Editing a minibinder against rhamnose mutarotase

One aspartate stands out at this site on rhamnose mutarotase from Pleosporales: a negative charge set among tryptophans, close to a hydrophobic pocket. The binder is a helical miniprotein of 63 residues whose tail reaches into this region.

Target sequence: MSSKGLWQPKQPDSASMNKTNQGPRRIGQWLYLRPEKIEEYKKCHAAVWPEVLAQIADSNVKDYSIFLSMHPRPTLFASFKYVGHKFDEDMARMAANPKVQEWWRMTDGMQESPVDGAVGSASGPGWWGQTEEVFYVE

Starting binder: SEEELQEIIDAGVKLGKKQGNTDDQIEFLVNYLRELSPDNPPEQLRKQAVAIVYALAGNFKIL

A model of the two together, with the target as the first chain:
Amino acid sequence: MSSKGLWQPKQPDSASMNKTNQGPRRIGQWLYLRPEKIEEYKKCHAAVWPEVLAQIADSNVKDYSIFLSMHPRPTLFASFKYVGHKFDEDMARMAANPKVQEWWRMTDGMQESPVDGAVGSASGPGWWGQTEEVFYVE
Amino acid sequence: SEEELQEIIDAGVKLGKKQGNTDDQIEFLVNYLRELSPDNPPEQLRKQAVAIVYALAGNFKIL
């Protein structure tokens, strides 16, 4: 007649707690593009310097895109995913790269920042406006 | 070198955890960079120190 097997539920394994909750960060940023610089901006982004591309690849940045909207005034929107573990350190390493700094000096001159007190990409309170993610789906 | 750059970044992170203003952090990193890269122009070292301090403080950019 029927037998009762003793079944014990698995206990949670505390050693399996890990830090993978640092999954992708999704970042959106924006600022204005000077109308007289639109052609120049598109041109230099069609041929980004190899050293700058290499730094981006080494900074845990994925799916980096910049979009241009023309109305009511030329506005850039950037988005990317960050897949690393030490965001602030990766961004600081990028900022310390002299070729990246040179690129930023060129593009800063084409842009107008929405950040109060902005002086450029390499110093001050910020350059690109930050955003809040309000919706995401894979 | 990557090892030297990582050492500089680690130093900057420790500075950000201590209370202090940005100017003091920049001056510390300038002196640190001068010891690591004595042949580099002083203006370049300062630009790197400024960029590191502000990036660690949240002023970041990609492209």
């Amino acid at each position: 007649m029927s037998s009762k097997g003793l079944w014990q539920p698995k206990q949670p394994d505390s050693a399996s707690m890990n830090k993978t909750n640092q999954g992708p960060r999704r970042i959106g940023q924006w600022l204005y593009l000077r109308p007289e610089k639109i052609e120049e901006y598109k041109k230099c982004h069609a041929a980004v310097w190899p050293e700058v591309l290499a730094q981006i690849a080494d900074s845990n940045v994925k799916d980096y895109s910049i979009f241009l909207s023309m109305h009511p005034r030329p506005t850039l929107f950037a988005s990317f995913k960050y897949v690393g573990h030490k965001f602030d350190e990766d961004m600081a390493r990028m900022a310390a790269n002299p070729k990246v700094q040179e690129w930023w000096r060129m593009t800063d001159g084409m842009q107008e920042s929405p950040v109060d007190g902005a002086v450029g990409s390499a110093s001050g309170p910020g350059w690109w406006g930050q955003t809040e993610e309000v919706f995401y789906v894979e | 070198s990557e090892e030297e750059l990582q050492e500089i970044i680690d130093a900057g992170v420790k500075l950000g955890k201590k209370q202090g203003n940005t100017d003091d952090q920049i001056e510390f990193l300038v002196n640190y960079l001068r010891e690591l890269s004595p042949d580099n122009p002083p203006e370049q070292l300062r630009k790197q120190a400024v960029a590191i301090v502000y990036a660690l403080a949240g002023n970041f950019k990609i492209l």

Every structure here is computed, and every gain, loss or lack of change is an estimate rather than a measurement.

At the start, the binder's first and third helices lie against the target helix running through D88, A92 and A96. In the tail, binder K61 pairs with the aspartate, target D108, while F60, I62 and L63 meet hydrophobic side chains. Each step is compared with the reference, the best design up to that point, which is initially the starting binder. Edits always name binder residues.

Q: What does L56→M, in the third helix, do?

A: It gives a poorer predicted binder and is dropped. Leucine rests against target D88 and A92, whereas methionine keeps only A92. A few contacts appear elsewhere, but binder K47 and N59 lose hydrogen bonds to target Q101 and G124. Branched leucine may seat the helix better than flexible methionine does.

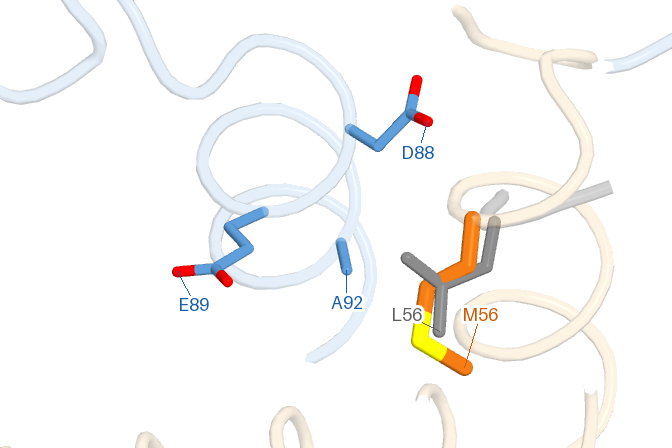
L56→M near target D88, E89 and A92, with the old side chain gray, the new one orange and target residues blue. Here and below, any dashes link polar atoms that lie close in one sampled model; the discussion ignores those that don't recur across predictions.

Q: What follows from I9→V in the first helix together with K61→V in the tail?

A: The pair is a far poorer predicted binder, with no reliable placement on the target. Binder I9 touches target E89 and A92 in the reference. K61 runs past target W104, W127 and W128, hydrogen bonds to T107, Q111 and S121, and forms a salt bridge with D108. Valine has neither the reach nor the charge for this, making K61→V the likelier cause, though neither edit is tested alone.

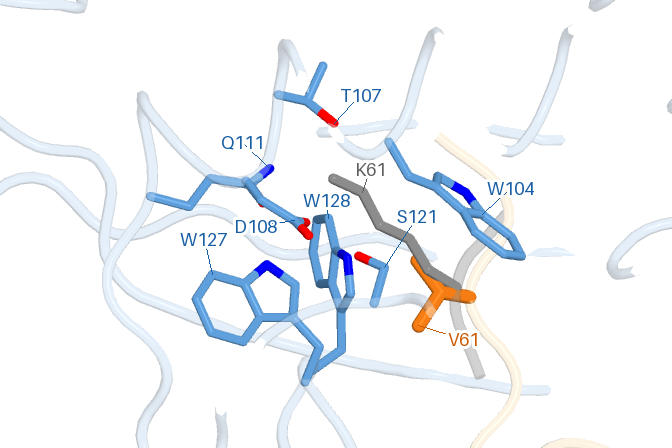
K61→V with target W104, D108, Q111, W127 and W128.

Q: How do G16→A in the first helix and F60→Y in the tail fare together?

A: This is a better predicted binder, and it becomes the reference. Position 16 has no lasting target contact either way, though alanine generally favors a helix. Tyrosine keeps phenylalanine's contacts with target F87 and M91, loses those with I27 and F80, and adds hydrogen bonds to Q130 and, through its backbone, Q29. Binder D10 also gains a salt bridge with target K86, while Q6 loses its hydrogen bonds. A ring with a polar tip plausibly suits this partly polar patch, but the credit cannot be divided between the edits.

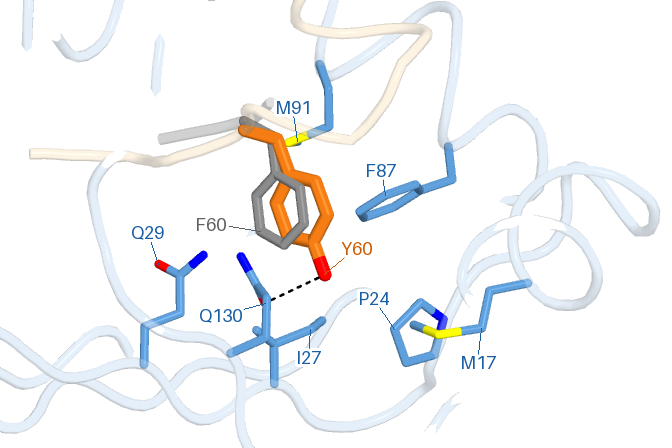
F60→Y with target I27, Q29, F87, M91 and Q130.

Q: What happens with Y60→Q at that same tail position?

A: The result is a much poorer predicted binder, and its pose is uncertain. Glutamine can form hydrogen bonds, but it lacks the flat face that tyrosine presents to target F87 and M91. The inference is that polarity cannot replace the ring.

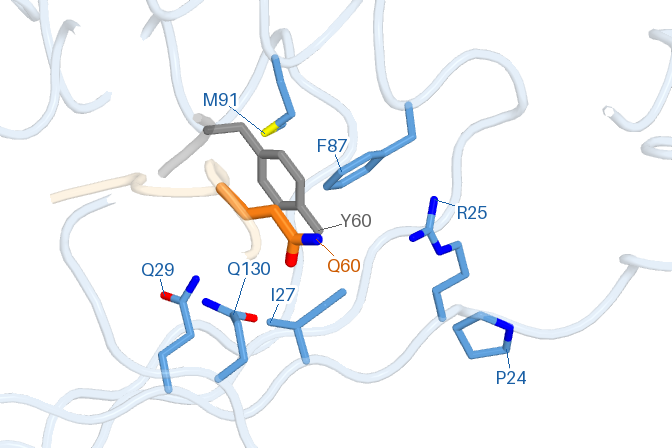
Y60→Q with target Q29, F87, M91 and Q130.

Q: How does K17→E, in the first helix, compare?

A: It is a far poorer predicted binder, without a dependable pose. The lysine forms a salt bridge with target D88, and glutamate reverses the charge near that acid and its neighbor E89. The position may favor a positive charge, although this does not show that the bridge itself is needed.

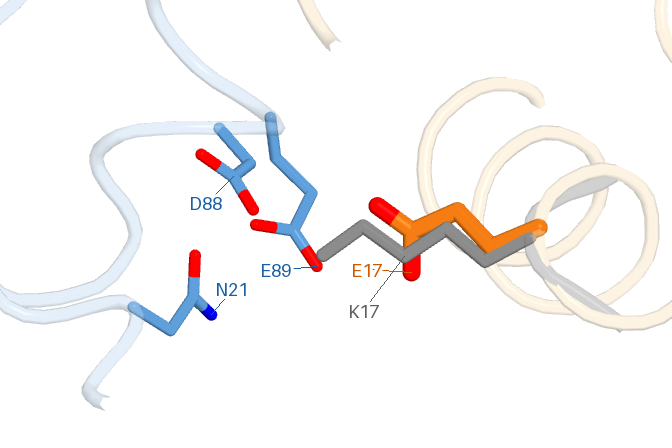
K17→E laid onto the earlier design's pose, with target D88 and E89.

Q: What comes of I9→E in the first helix plus Q44→R in the third?

A: Together they make a much poorer predicted binder that the model cannot place with confidence. In the reference, binder I9 leans on target R93, and Q44 just brushes target P98. Glutamate might pair with R93, but it also removes a hydrophobic side chain that could support the binder's fold. Either edit could be responsible.

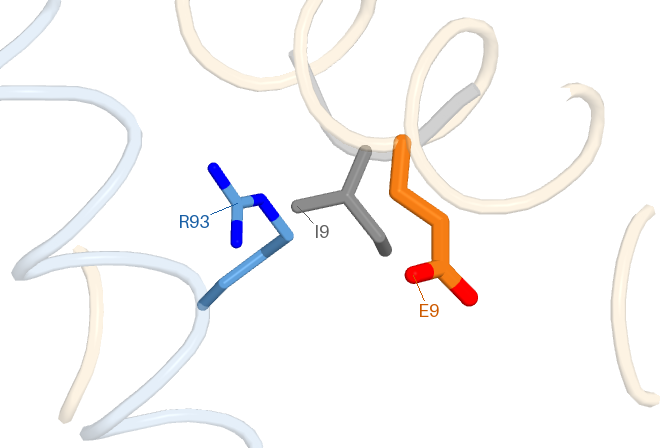
I9→E laid onto the earlier design's pose, with target R93.

Q: What is the effect of Q6→E, early in the first helix?

A: A far poorer predicted binder results, and no trustworthy pose emerges. Binder Q6 lies against target R93, so an acid might seem a natural partner, and this contact does not explain the loss. Possibly the extra negative charge is unwelcome near the target's acids, such as E89.

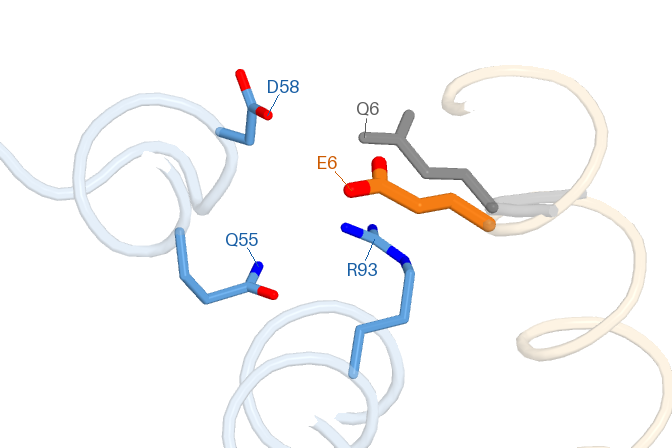
Q6→E laid onto the earlier design's pose, with target Q55, D58 and R93.

Q: What does A55→I do in the third helix?

A: The variant is a much poorer predicted binder. Alanine only grazes target M91, A92 and A95, while isoleucine ends up against target P9 and D88 in a different pose. Light contact need not mean spare room: the helices probably sit too close here for a bulky side chain.

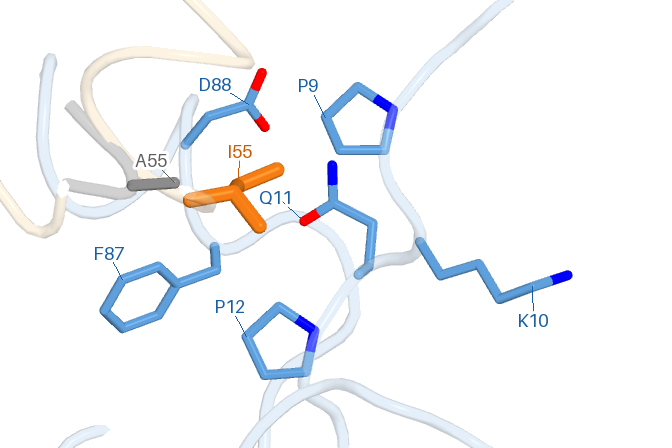
A55→I with the old binder laid onto the new pose, showing target P9, F87 and D88.

Q: And A55→K?

A: This too is a far poorer predicted binder, now with no settled pose. Lysine is more flexible than isoleucine, but it brings length and charge to the nonpolar surface of target M91, A92 and A95. Both results fit a narrow gap suited to a methyl group.

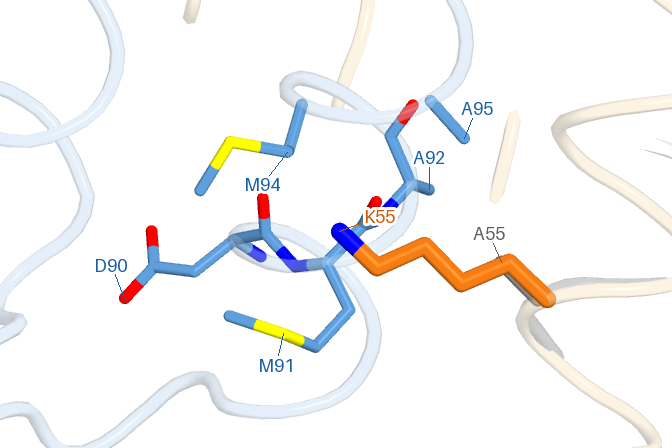
A55→K laid onto the earlier design's pose, with target M91, A92 and A95.

Q: How does D24→E, in the second helix, turn out?

A: It yields a better predicted binder and is carried into the new reference. Neither acid holds a consistent contact with the target, so the interface offers no explanation. Glutamate generally favors helices more than aspartate does, which may help here.

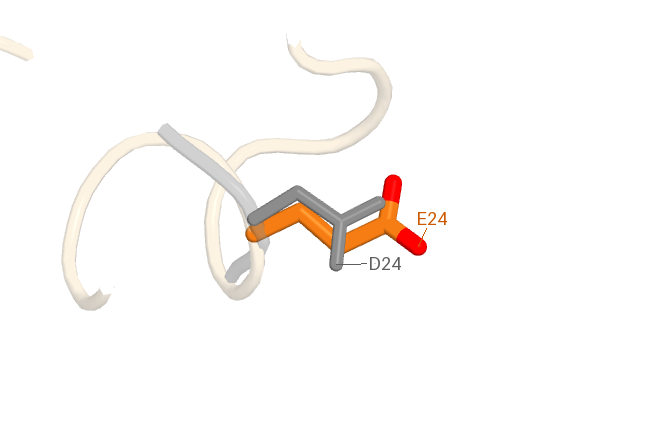
D24→E, with no target residue close enough to be drawn.

Q: What about K47→V and A55→G, both in the third helix?

A: The combination is a much poorer predicted binder and has no clear placement. Binder K47 makes a backbone hydrogen bond to target Q101 but sits near the like charge of R105. Valine would remove that repulsion, yet both valine and glycine are weaker helix formers than the residues they replace. Glycine also gives up the methyl facing target A92. The separate effects remain unknown.

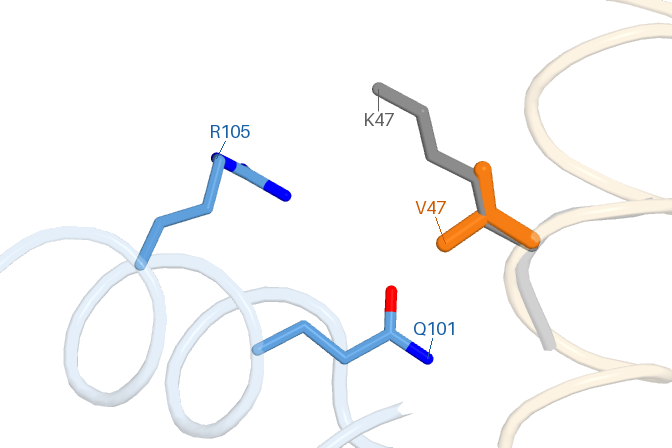
K47→V laid onto the earlier design's pose, with target Q101 and R105.

Q: Back in the first helix, what does K17→Y do?

A: Tyrosine makes this a far poorer predicted binder, whose position on the target is unresolved. A neutral ring replaces the lysine that pairs with target D88. As with glutamate, losing the positive charge is a possible reason.

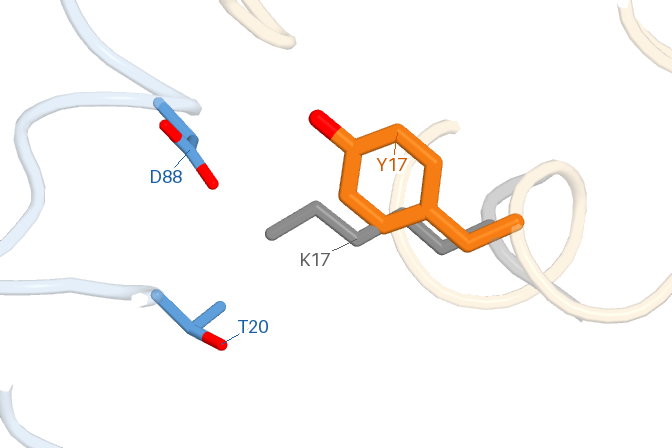
K17→Y laid onto the earlier design's pose, with target T20 and D88.

Q: And K17→R?

A: This one is a far better predicted binder and takes over as the reference. Surprisingly, arginine loses the salt bridge to target D88 and makes no persistent target contact. Binder I9, D10 and V13 also let go of target R93 and E89. The second helix engages instead, with binder Q25 hydrogen bonding to target D88 and F28 settling against E89 and A92. The gain seems to come from this rearrangement, though the contacts do not reveal why arginine favors it.

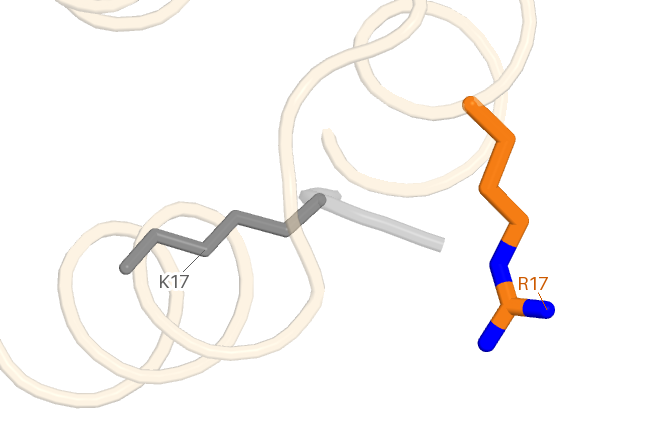
K17→R with the old binder laid onto the new pose and no target residue close enough to be drawn.

Q: What happens with I62→M in the tail?

A: The design is a much poorer predicted binder, lacking a credible pose. Isoleucine nestles among target I56, Y64, F80, M91 and M94, and its backbone hydrogen bonds to W104. Methionine is also hydrophobic, but longer and unbranched, so this pocket appears to select for shape as well.

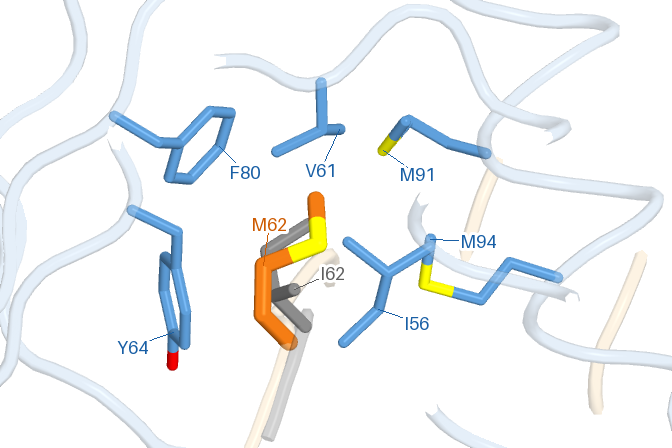
I62→M with target I56, Y64, F80, M91 and M94.

Q: With R17 in place, what does E24→D do in the second helix?

A: Restoring aspartate produces a far poorer predicted binder, so E24 stays. In the current reference, glutamate forms a salt bridge with target K86, despite the nearby negative charge of E89. The shorter aspartate holds no contact. Binder Q25 and F28 lose their contacts with target D88, E89 and A92, while Q6 and D10 return to the target. Glutamate's reach, perhaps with its helix preference, seems to keep the second helix engaged.

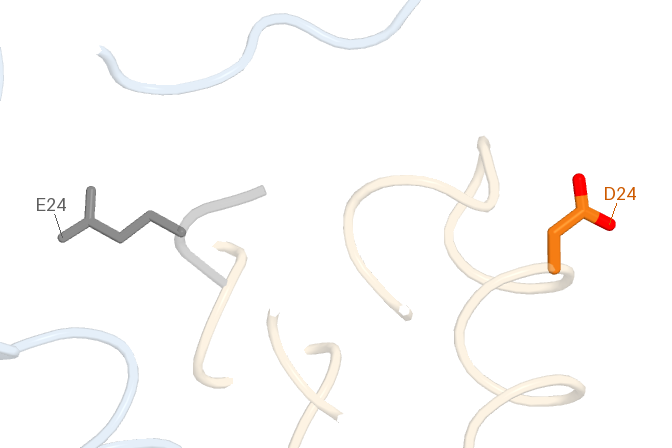
E24→D with the old binder laid onto the new pose and no target residue close enough to be drawn.

Q: How does F28→W, also in the second helix, compare?

A: It is about equal as a predicted binder, and the reference keeps F28. Both rings lie across target E89, A92 and R93, and tryptophan adds a hydrogen bond to E89. The spot seems roomy enough for either, and the new bond may merely replace one with water.

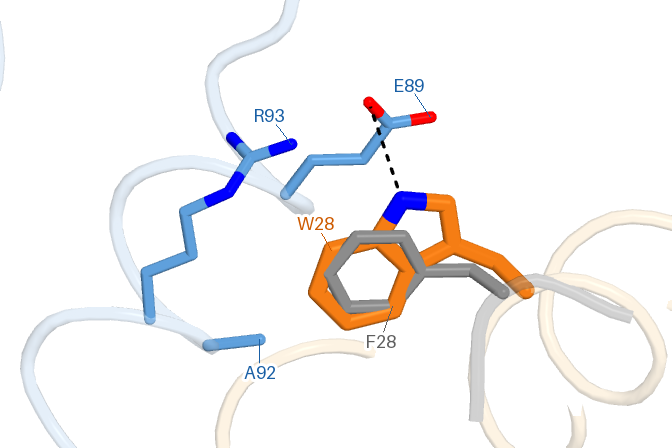
F28→W with target E89, A92 and R93.

Q: What follows from K47→T in the third helix with Y60→V in the tail?

A: These give a much poorer predicted binder, with no convincing pose. Threonine removes the charge near target R105 but is less suited to a helix. Valine lacks the ring that contacts target I27, Q29, F87 and M91, and cannot make the side-chain hydrogen bond to Q130. The result agrees with Y60→Q, though K47→T may contribute.

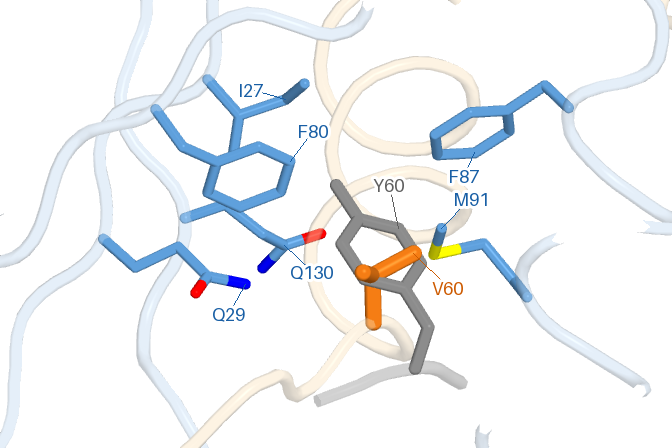
Y60→V with target I27, Q29, F87, M91 and Q130.

Q: What does A51→V do in the third helix?

A: Valine leaves a far poorer predicted binder that cannot be reliably positioned. Binder A51 sits against target A95, one helical turn from binder A55. Two alanines facing each other allow a close approach, which a branched side chain probably obstructs.

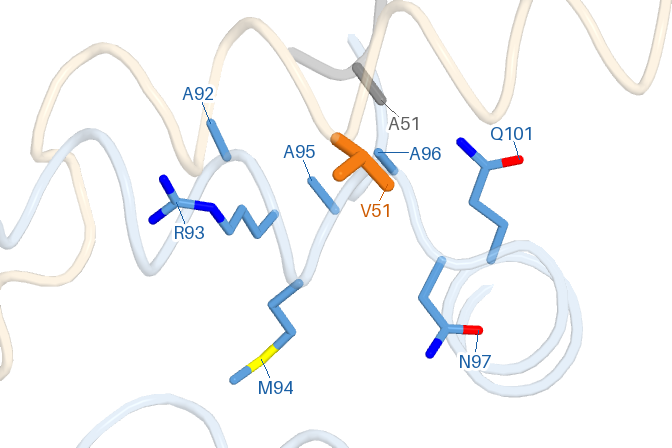
A51→V laid onto the earlier design's pose, with target A92, A95 and A96.

Q: How do Q48→Y and I52→W, along the same helix, fare?

A: The variant is a much poorer predicted binder, and its placement is in doubt. Both original residues touch target A96, and binder Q48 also hydrogen bonds to its backbone. Two large rings may crowd this close fit, and the glutamine's bond would be lost, but neither edit can be blamed individually.

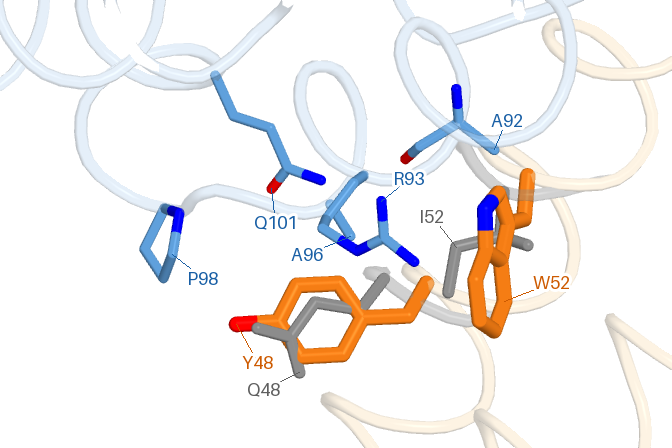
Q48→Y and I52→W with target A92, R93, A96, P98 and Q101.

The best design overall is the one reached with K17→R. It carries G16→A, K17→R, D24→E and F60→Y, has a confidently modelled interface, and is a far better predicted binder than the start.

Final binder: SEEELQEIIDAGVKLARKQGNTDEQIEFLVNYLRELSPDNPPEQLRKQAVAIVYALAGNYKIL

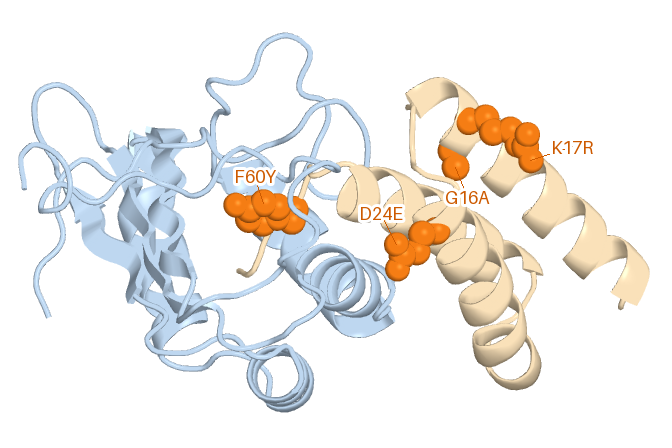
The whole final complex, with the target pale blue, the binder pale orange and the side chains that differ from the start as orange spheres.

The predictions favor a tail with closely matched side chains. Binder position 60 suits an aromatic ring against target F87 and M91, with tyrosine also reaching Q130. Binder K61 spans the tryptophans to target D108, and branched I62 fills the hydrophobic pocket. Binder L63, which is never edited, lies against target V48, Y64, I66 and W103.

Along the third helix, the predictions favor alanine at binder positions 51 and 55, facing target A95 and A92, and leucine at 56. Binder Q48 and I52 cover target A96. On the second helix, they favor glutamate at 24 to reach target K86, Q25 beside target D88, and either phenylalanine or tryptophan at 28. Arginine at binder position 17 supports this arrangement without a direct contact.

The changes to avoid, on these predictions, are bulk where the helices meet closely, loss of the ring at binder position 60, methionine at 56 or 62, and aspartate at 24. Glutamate at 6 or 17 and tyrosine at 17 are also disfavored, at least in the earlier arrangement, where the first helix lies against the target.